# Substitutions in a minibinder against Shewanella ComEA

Target, the Shewanella competence protein ComEA, a helix-hairpin-helix repeat protein: MKHTVITALFTAALLSLNINIAEAKTKSPEVDVVQPQSQHQSINININTASVQELVLLNGIGESKAQAIIDYRTSHGQFDSINDLVKVKGIGTKLVEKNKGVITL

Starting minibinder, 94 residues: NHHHDEEEREQFMRQLMLRLARVVDAEPGLRPLFHVFVRTARRLEGAPSERILRAFRRRSRGAPRRDLRRFLRLVGEIGAEVAAEQAARRAAAQ

Predicted structure:
């Protein structure tokens, strides 16, 4: 209940800032029939394809480390395992462990 | 009960930021605003959304007006999508 209210307030607050979401409902796709999902879904960030914008969503990784990840995979080829991230300057075992649940190849 | 609310709020923010990151990646002019938004949300983790948005607006005052409007529209649209999906999941789990 509280998170629904918090989510609604977030959306309402954005709208109250006079963000003009102009009417123009262009042709909408047909309403999708979404199967209910009861599982916990985690964010999966592919370290071999992710952009800087995605990589900065990892814990402890800002723009510099995100760029270092990209620079490494550009120079040395794609990562073969998640633990190969420790080869990137500034990324150690603790940081990799912190992010293990959200990283993919 | 408070722990479940925090988890869904965190999940909301994570989904919002991931989807936003993917849209913004295709629009280079919006990337600086995205990074300001991420830094602001992290600094104010746990704060009400209104406070986060107010702080974001202060930190983005120098941005081109068109870019700020576009970015805030994306945040609102994606936020509404994520919220609707969370509400649907809750209804289905009952």
């Amino acid at each position: 209940m509280k998170h629904t209210v918090i989510t609604a307030l977030f959306t309402a607050a954005l709208l109250s800032l006079n963000i003009n979401i102009a009417e123009a409902k262009t042709k909408s796709p047909e309403v999708d029939v979404v199967q209910p999902q009861s599982q916990h879904q985690s964010i999966n960030i592919n370290i071999n394809t992710a952009s800087v914008q995605e990589l900065v969503l990892l814990n402890g990784i800002g723009e510099s480390k995100a760029q270092a990840i990209i620079d490494y995979r550009t120079s040395h080829g794609q990562f073969d395992s998640i633990n190969d991230l420790v080869k990137v300057k500034g990324i150690g075992t603790k940081l990799v462990e912190k992010n293990k649940g959200v990283i993919t190849l | 009960n408070h722990h479940h609310d925090e988890e869904e709020r965190e999940q909301f923010m994570r989904q919002l930021m991931l989807r936003l990151a993917r849209v913004v990646d295709a629009e280079p002019g919006l990337r600086p605003l995205f990074h300001v938004f991420v830094r602001t949300a992290r600094r104010l983790e746990g704060a009400p959304s209104e406070r986060i948005l107010r702080a974001f607006r202060r930190r983005s005052r120098g941005a081109p007006r068109r870019d700020l409007r576009r970015f805030l529209r994306l945040v609102g649209e994606i936020g509404a999508e994520v919220a609707a999906e969370q509400a649907a999941r809750r209804a289905a789990a009952q």

The binder's first two helices lie against a target site combining hydrophobic Ile43, Val56 and Leu57 with polar Gln53 and acidic Glu54 and Glu63. Several binder residues also meet target Phe10. All structures and binding outcomes here come from computed models of the complex, not from measurements.

Each trial is compared with the parent sequence, the best design so far.

## Arg89Asn

True or false: Arg89Asn strengthens predicted binding.

Prediction: False; binding is essentially unchanged. Arg89, in binder helix 4, has no stable target contact, and asparagine only grazes target Ser38. The binder shifts and its Val75 leaves target Phe10, at no apparent net cost. The parent sequence stays.

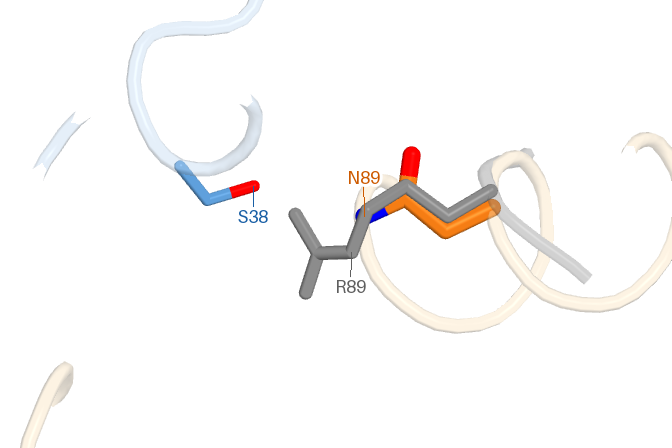
Arg89Asn near target Ser38, with the old side chain in gray overlaid on the new pose, the new one in orange and the target in blue. Here and below, any dashes link polar atoms that lie close in one sampled model; the description keeps to bonds found in a majority of the models.

## Arg14Gln

Does Arg14Gln strengthen or weaken the modelled complex?

Prediction: It strengthens it. Both side chains rest against target Ile43 from helix 1, while the binder moves and its Leu16 and Ser49 lose target Phe10. A shorter, neutral side chain may suit the hydrophobic isoleucine better than a charged one. Arg14Gln is carried forward.

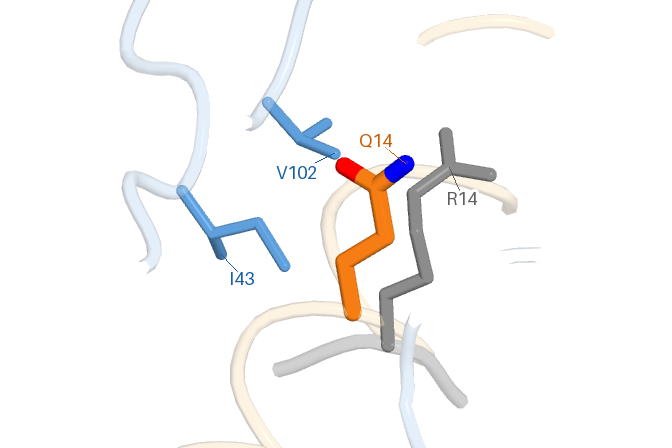
Arg14Gln with target Ile43 and Val102.

## His35Arg

Would His35Arg leave the target bound more firmly than the parent sequence does?

Prediction: No, less firmly. In helix 2, histidine hydrogen-bonds to target Gln53 and fits against target Gln53, Val56 and Glu63. Arginine keeps only Glu63, with which it forms a salt bridge. That bridge and a new contact between binder Arg42 and target Leu57 apparently cannot replace the ring's broader fit. Histidine stays.

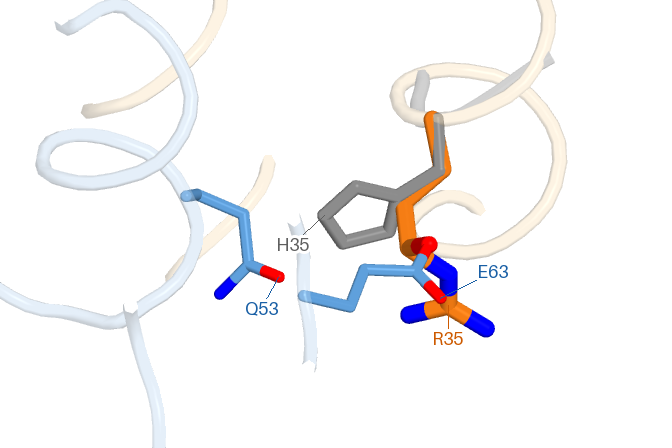
His35Arg with target Gln53 and Glu63, the old binder overlaid on the new pose.

## Val24Leu + Arg73Glu

True or false: Val24Leu + Arg73Glu improves predicted binding.

Prediction: False; binding gets far weaker, and the binder cannot be placed reliably. In the parent sequence, Val24 in helix 1 brushes target Gln53. Arg73 in helix 4 lies against target Ile19 and forms a salt bridge with target Glu23. Reversing that charge could cause repulsion, and leucine could crowd its neighbours, but the trial cannot separate the two. Neither is kept.

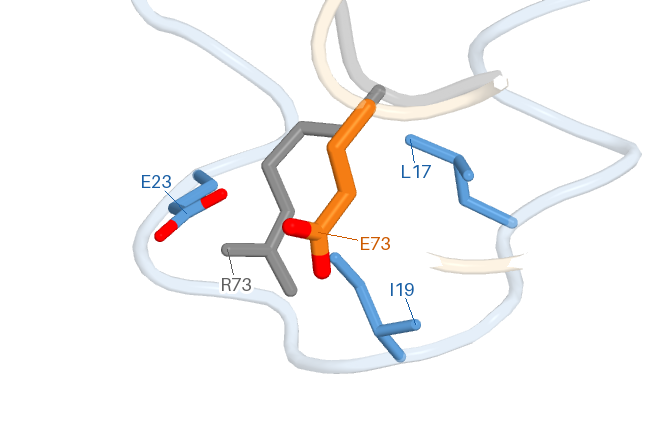
Arg73Glu overlaid on the earlier pose, with target Leu17, Ile19 and Glu23.

## Arg22Val

Does Arg22Val strengthen or weaken the computed complex?

Prediction: It weakens it greatly, leaving no dependable pose. Arg22, in helix 1, lies against target Glu54 and forms a salt bridge with it. Valine has neither the reach nor the charge for that pairing, which probably explains the loss. Arginine stays.

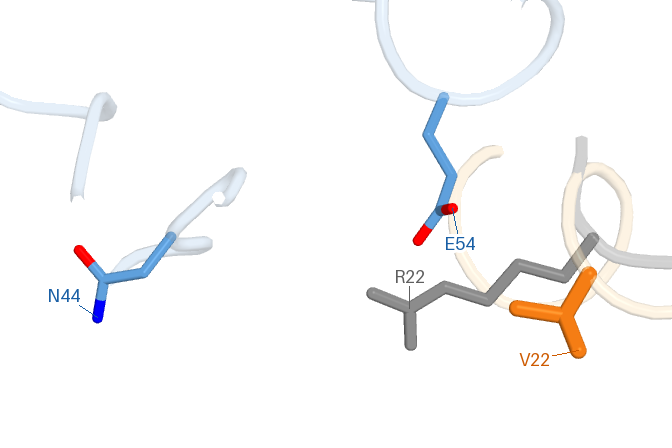
Arg22Val with target Asn44 and Glu54.

## Phe12Val + Ala21Gln

Is the target expected to be held more firmly with Phe12Val + Ala21Gln?

Prediction: No, far less firmly, and the binding arrangement becomes uncertain. Both positions are in helix 1, where Phe12 contacts target Ile6 and Leu9, and Ala21 sits against target Gln53 and Glu54. Valine offers less hydrophobic surface, while glutamine may not fit where a methyl group does. Either or both could be responsible, and the pair is dropped.

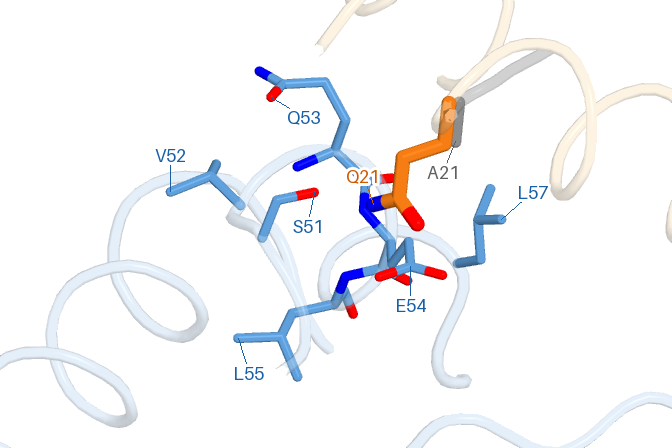
Ala21Gln overlaid on the earlier pose, with target residues including Gln53, Glu54 and Leu57.

## Glu81Ala

True or false: Glu81Ala strengthens predicted binding.

Prediction: False; binding is about the same, although the pose moves. Neither side chain at this helix 4 position engages the target consistently, so removing the charge probably matters little. The substitution is not kept.

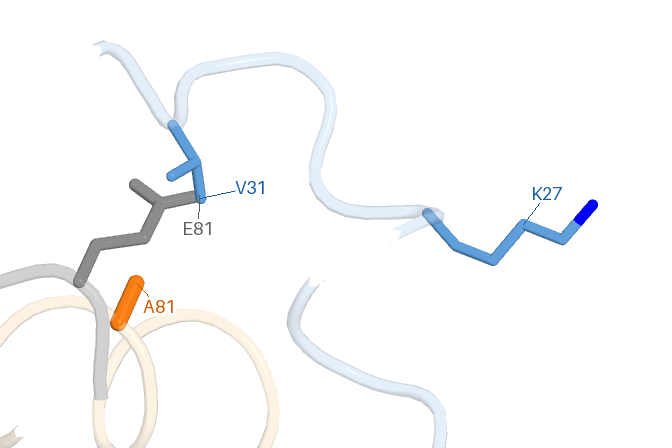
Glu81Ala with target Lys27 and Val31.

## Arg31Met

Does Arg31Met tighten or loosen the modelled complex?

Prediction: It loosens it severely, and no trustworthy pose emerges. Arg31, in helix 2, rests against target Gln53. Methionine keeps much of the length but loses the charged tip, which may matter near an acidic surface. The Gln53 contact alone does not explain so large a loss. Arginine stays.

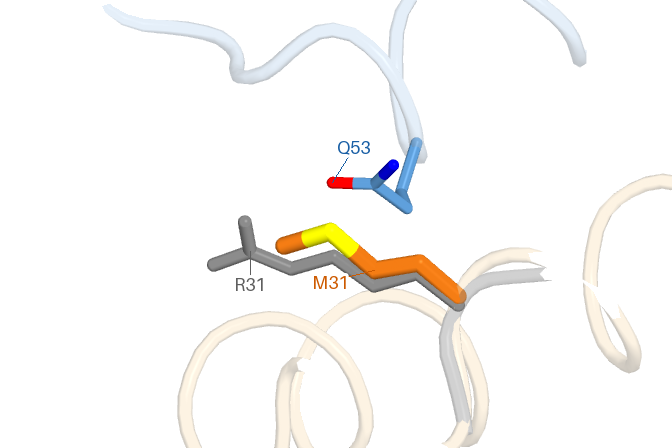
Arg31Met overlaid on the earlier pose, with target Gln53.

## Arg42Lys

Would Arg42Lys hold the target more firmly than the parent sequence does?

Prediction: Yes, more firmly. From helix 2, both side chains hydrogen-bond to the backbone of target Val56, Leu58 and Ile61. The pose shifts but these partners are unchanged, so they do not explain the gain by themselves. Lysine's compact ammonium group may fit among the backbone carbonyls better than arginine's broad, flat tip. Arg42Lys is carried forward.

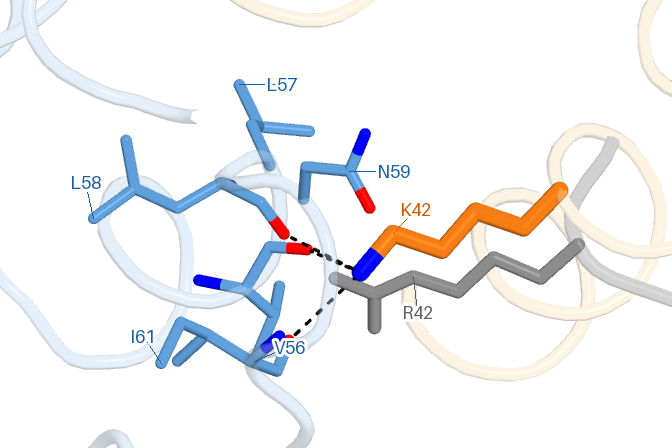
Arg42Lys with target Val56, Leu57, Leu58, Asn59 and Ile61.

## Val24Ala

True or false: Val24Ala strengthens predicted binding.

Prediction: True, binding improves. Alanine, like valine, only skims target Gln53, but the binder repositions. Its Asp25 gains a hydrogen bond to target Ser51, and its Phe34 reaches target Val56. In exchange, Asp25 approaches the like charge of target Glu54, and binder Arg22 loses its packing against that glutamate. The smaller side chain may let helix 1 settle more favorably overall. Val24Ala joins the parent sequence.

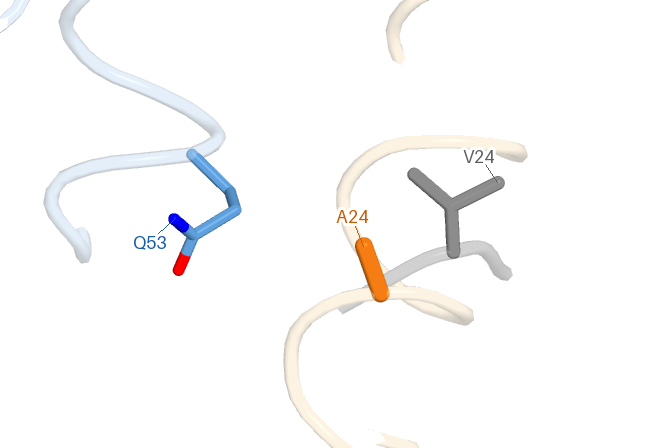
Val24Ala with target Gln53.

## Gly79Leu

Does Gly79Leu strengthen or weaken the computed complex?

Prediction: It weakens it greatly. Gly79, in helix 4, makes only glancing contact with target Ala13. Leucine meets target Phe10, and binder Leu72 gains target Leu17, but binder Phe12, Val38 and Leu53 lose target Leu17, Leu57 and Phe10, respectively. The added bulk seems to displace better packing than it creates. Glycine stays.

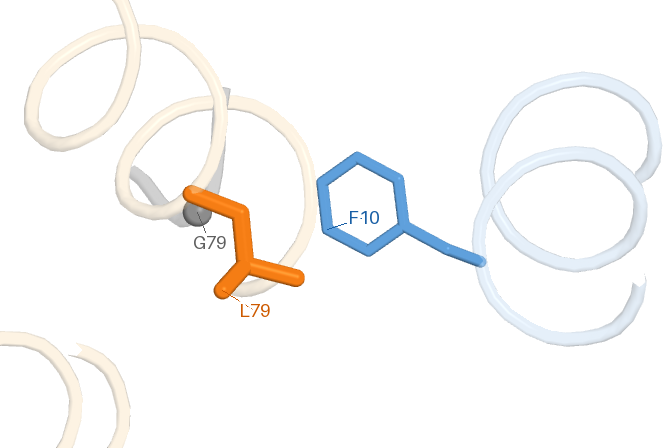
Gly79Leu with target Phe10, the old binder overlaid on the new pose.

## Gln86Met

Should we expect a firmer hold on the target with Gln86Met?

Prediction: No, about equally firm. Gln86, in helix 4, scarcely reaches target Leu17, and methionine finds no lasting partner in the shifted pose. A more hydrophobic side chain presumably offers little without a surface to cover. The parent sequence stays.

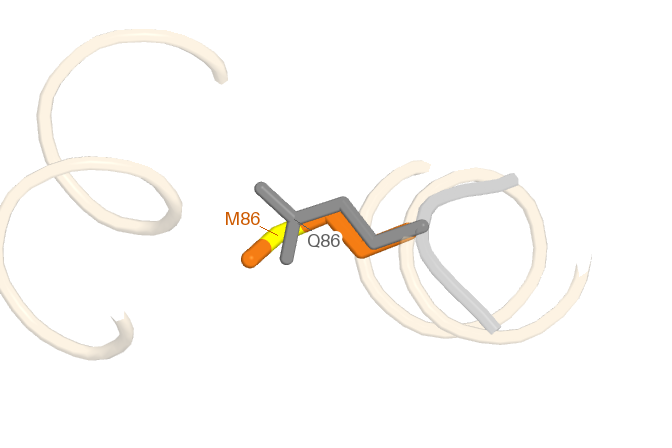
Gln86Met, the old binder overlaid on the new pose, with no target residue close enough to draw.

## Glu50Arg + Val75Ala

True or false: Glu50Arg + Val75Ala improves predicted binding.

Prediction: False; binding is essentially unchanged. In helix 3, Glu50 has no regular target partner, and arginine just brushes target Leu15. In helix 4, alanine retains valine's contact with target Phe10. Binder Arg9 also gains target Leu17. The effects may be small or may cancel, and neither substitution is kept.

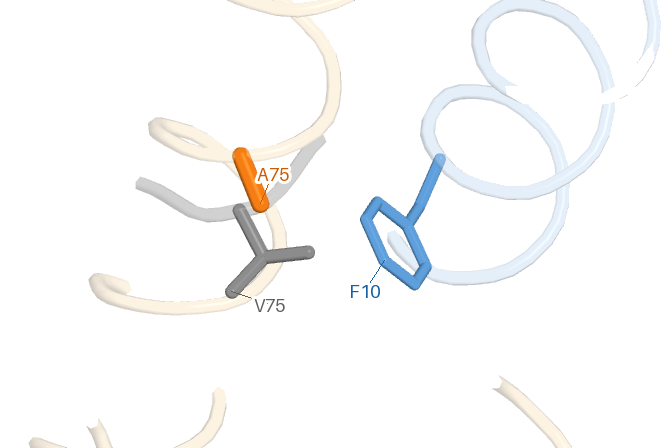
Val75Ala with target Phe10.

## Asp5Glu

Does Asp5Glu strengthen or weaken the modelled complex?

Prediction: It does neither. Asp5, early in helix 1, grazes target Ile21, while the longer glutamate makes no persistent contact. The charge is conserved, and there seems little interaction to lose. Aspartate stays.

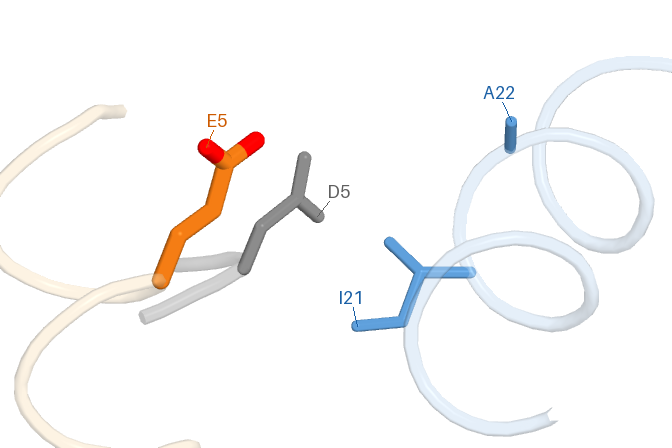
Asp5Glu with target Ile21 and Ala22.

## Glu8Met + Ser49Leu

Would Glu8Met + Ser49Leu leave the target more firmly bound?

Prediction: Yes, more firmly. Glu8 in helix 1 lightly touches target Ile21, and Ser49 in helix 3 lies against target Phe10 and Leu14. Although both replacements are hydrophobic, neither contacts the target consistently. As the pose shifts, binder His35 gains a hydrogen bond to target Glu63, and binder Phe12 leaves target Leu17. The benefit may therefore be indirect, and it cannot be assigned to either substitution. Both are carried forward.

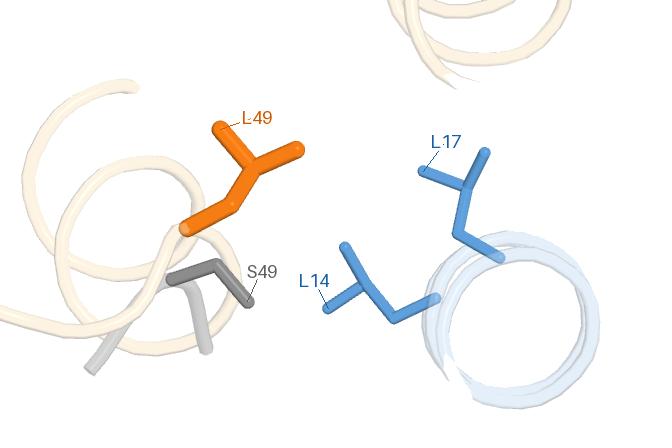
Ser49Leu with target Leu14 and Leu17, the old binder overlaid on the new pose.

## Leu72Asp

True or false: Leu72Asp strengthens predicted binding.

Prediction: False; binding stays about the same despite a shift in pose. Neither residue at this helix 4 position has a stable target contact, which may be why the new charge is tolerated. The substitution is not kept.

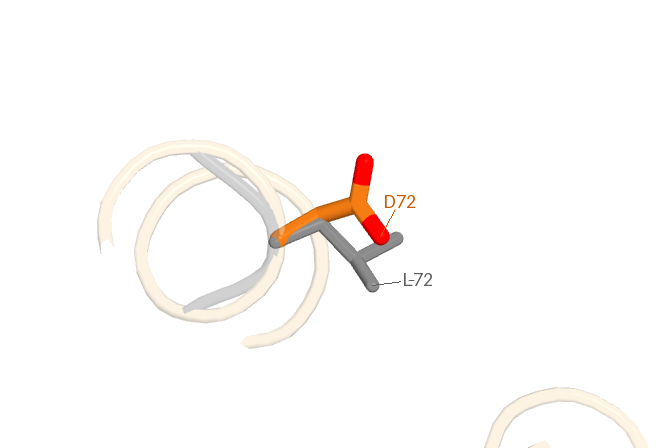
Leu72Asp, the old binder overlaid on the new pose, with no target residue near enough to show.

## What this target wants from a binder

The best design carries Glu8Met + Arg14Gln + Val24Ala + Arg42Lys + Ser49Leu. It is predicted to bind far better than the start, with a confidently modelled interface.

Its sequence: NHHHDEEMREQFMQQLMLRLARVADAEPGLRPLFHVFVRTAKRLEGAPLERILRAFRRRSRGAPRRDLRRFLRLVGEIGAEVAAEQAARRAAAQ

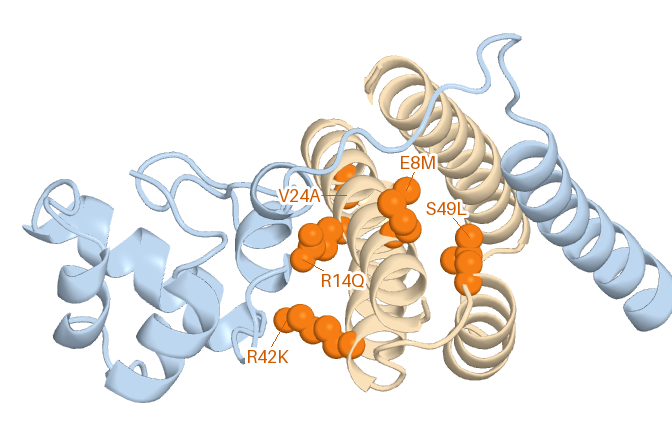
The final complex, with the target in pale blue, the binder in pale orange and side chains that differ from the start as orange spheres.

The predictions favor an interface carried by binder helices 1 and 2, whose hydrophobic Met17, Leu18, Phe34 and Val38 together cover target Ile43, Val56 and Leu57.

In helix 1, they favor neutral Gln14 beside target Ile43, positive Arg22 opposite target Glu54, and a small residue at position 24. Position 21 may also need to stay small, though it is never tested alone. In helix 2, they favor Arg31 against target Gln53, His35 hydrogen-bonding to target Gln53 and Glu63, and Lys42 donating hydrogen bonds to the backbone of target Val56, Leu58 and Ile61.

They argue against hydrophobic replacements for binder Arg22 or Arg31, arginine at position 35 and bulk at position 79. A new salt bridge or hydrophobic contact is worth having only if it outweighs the contacts it displaces.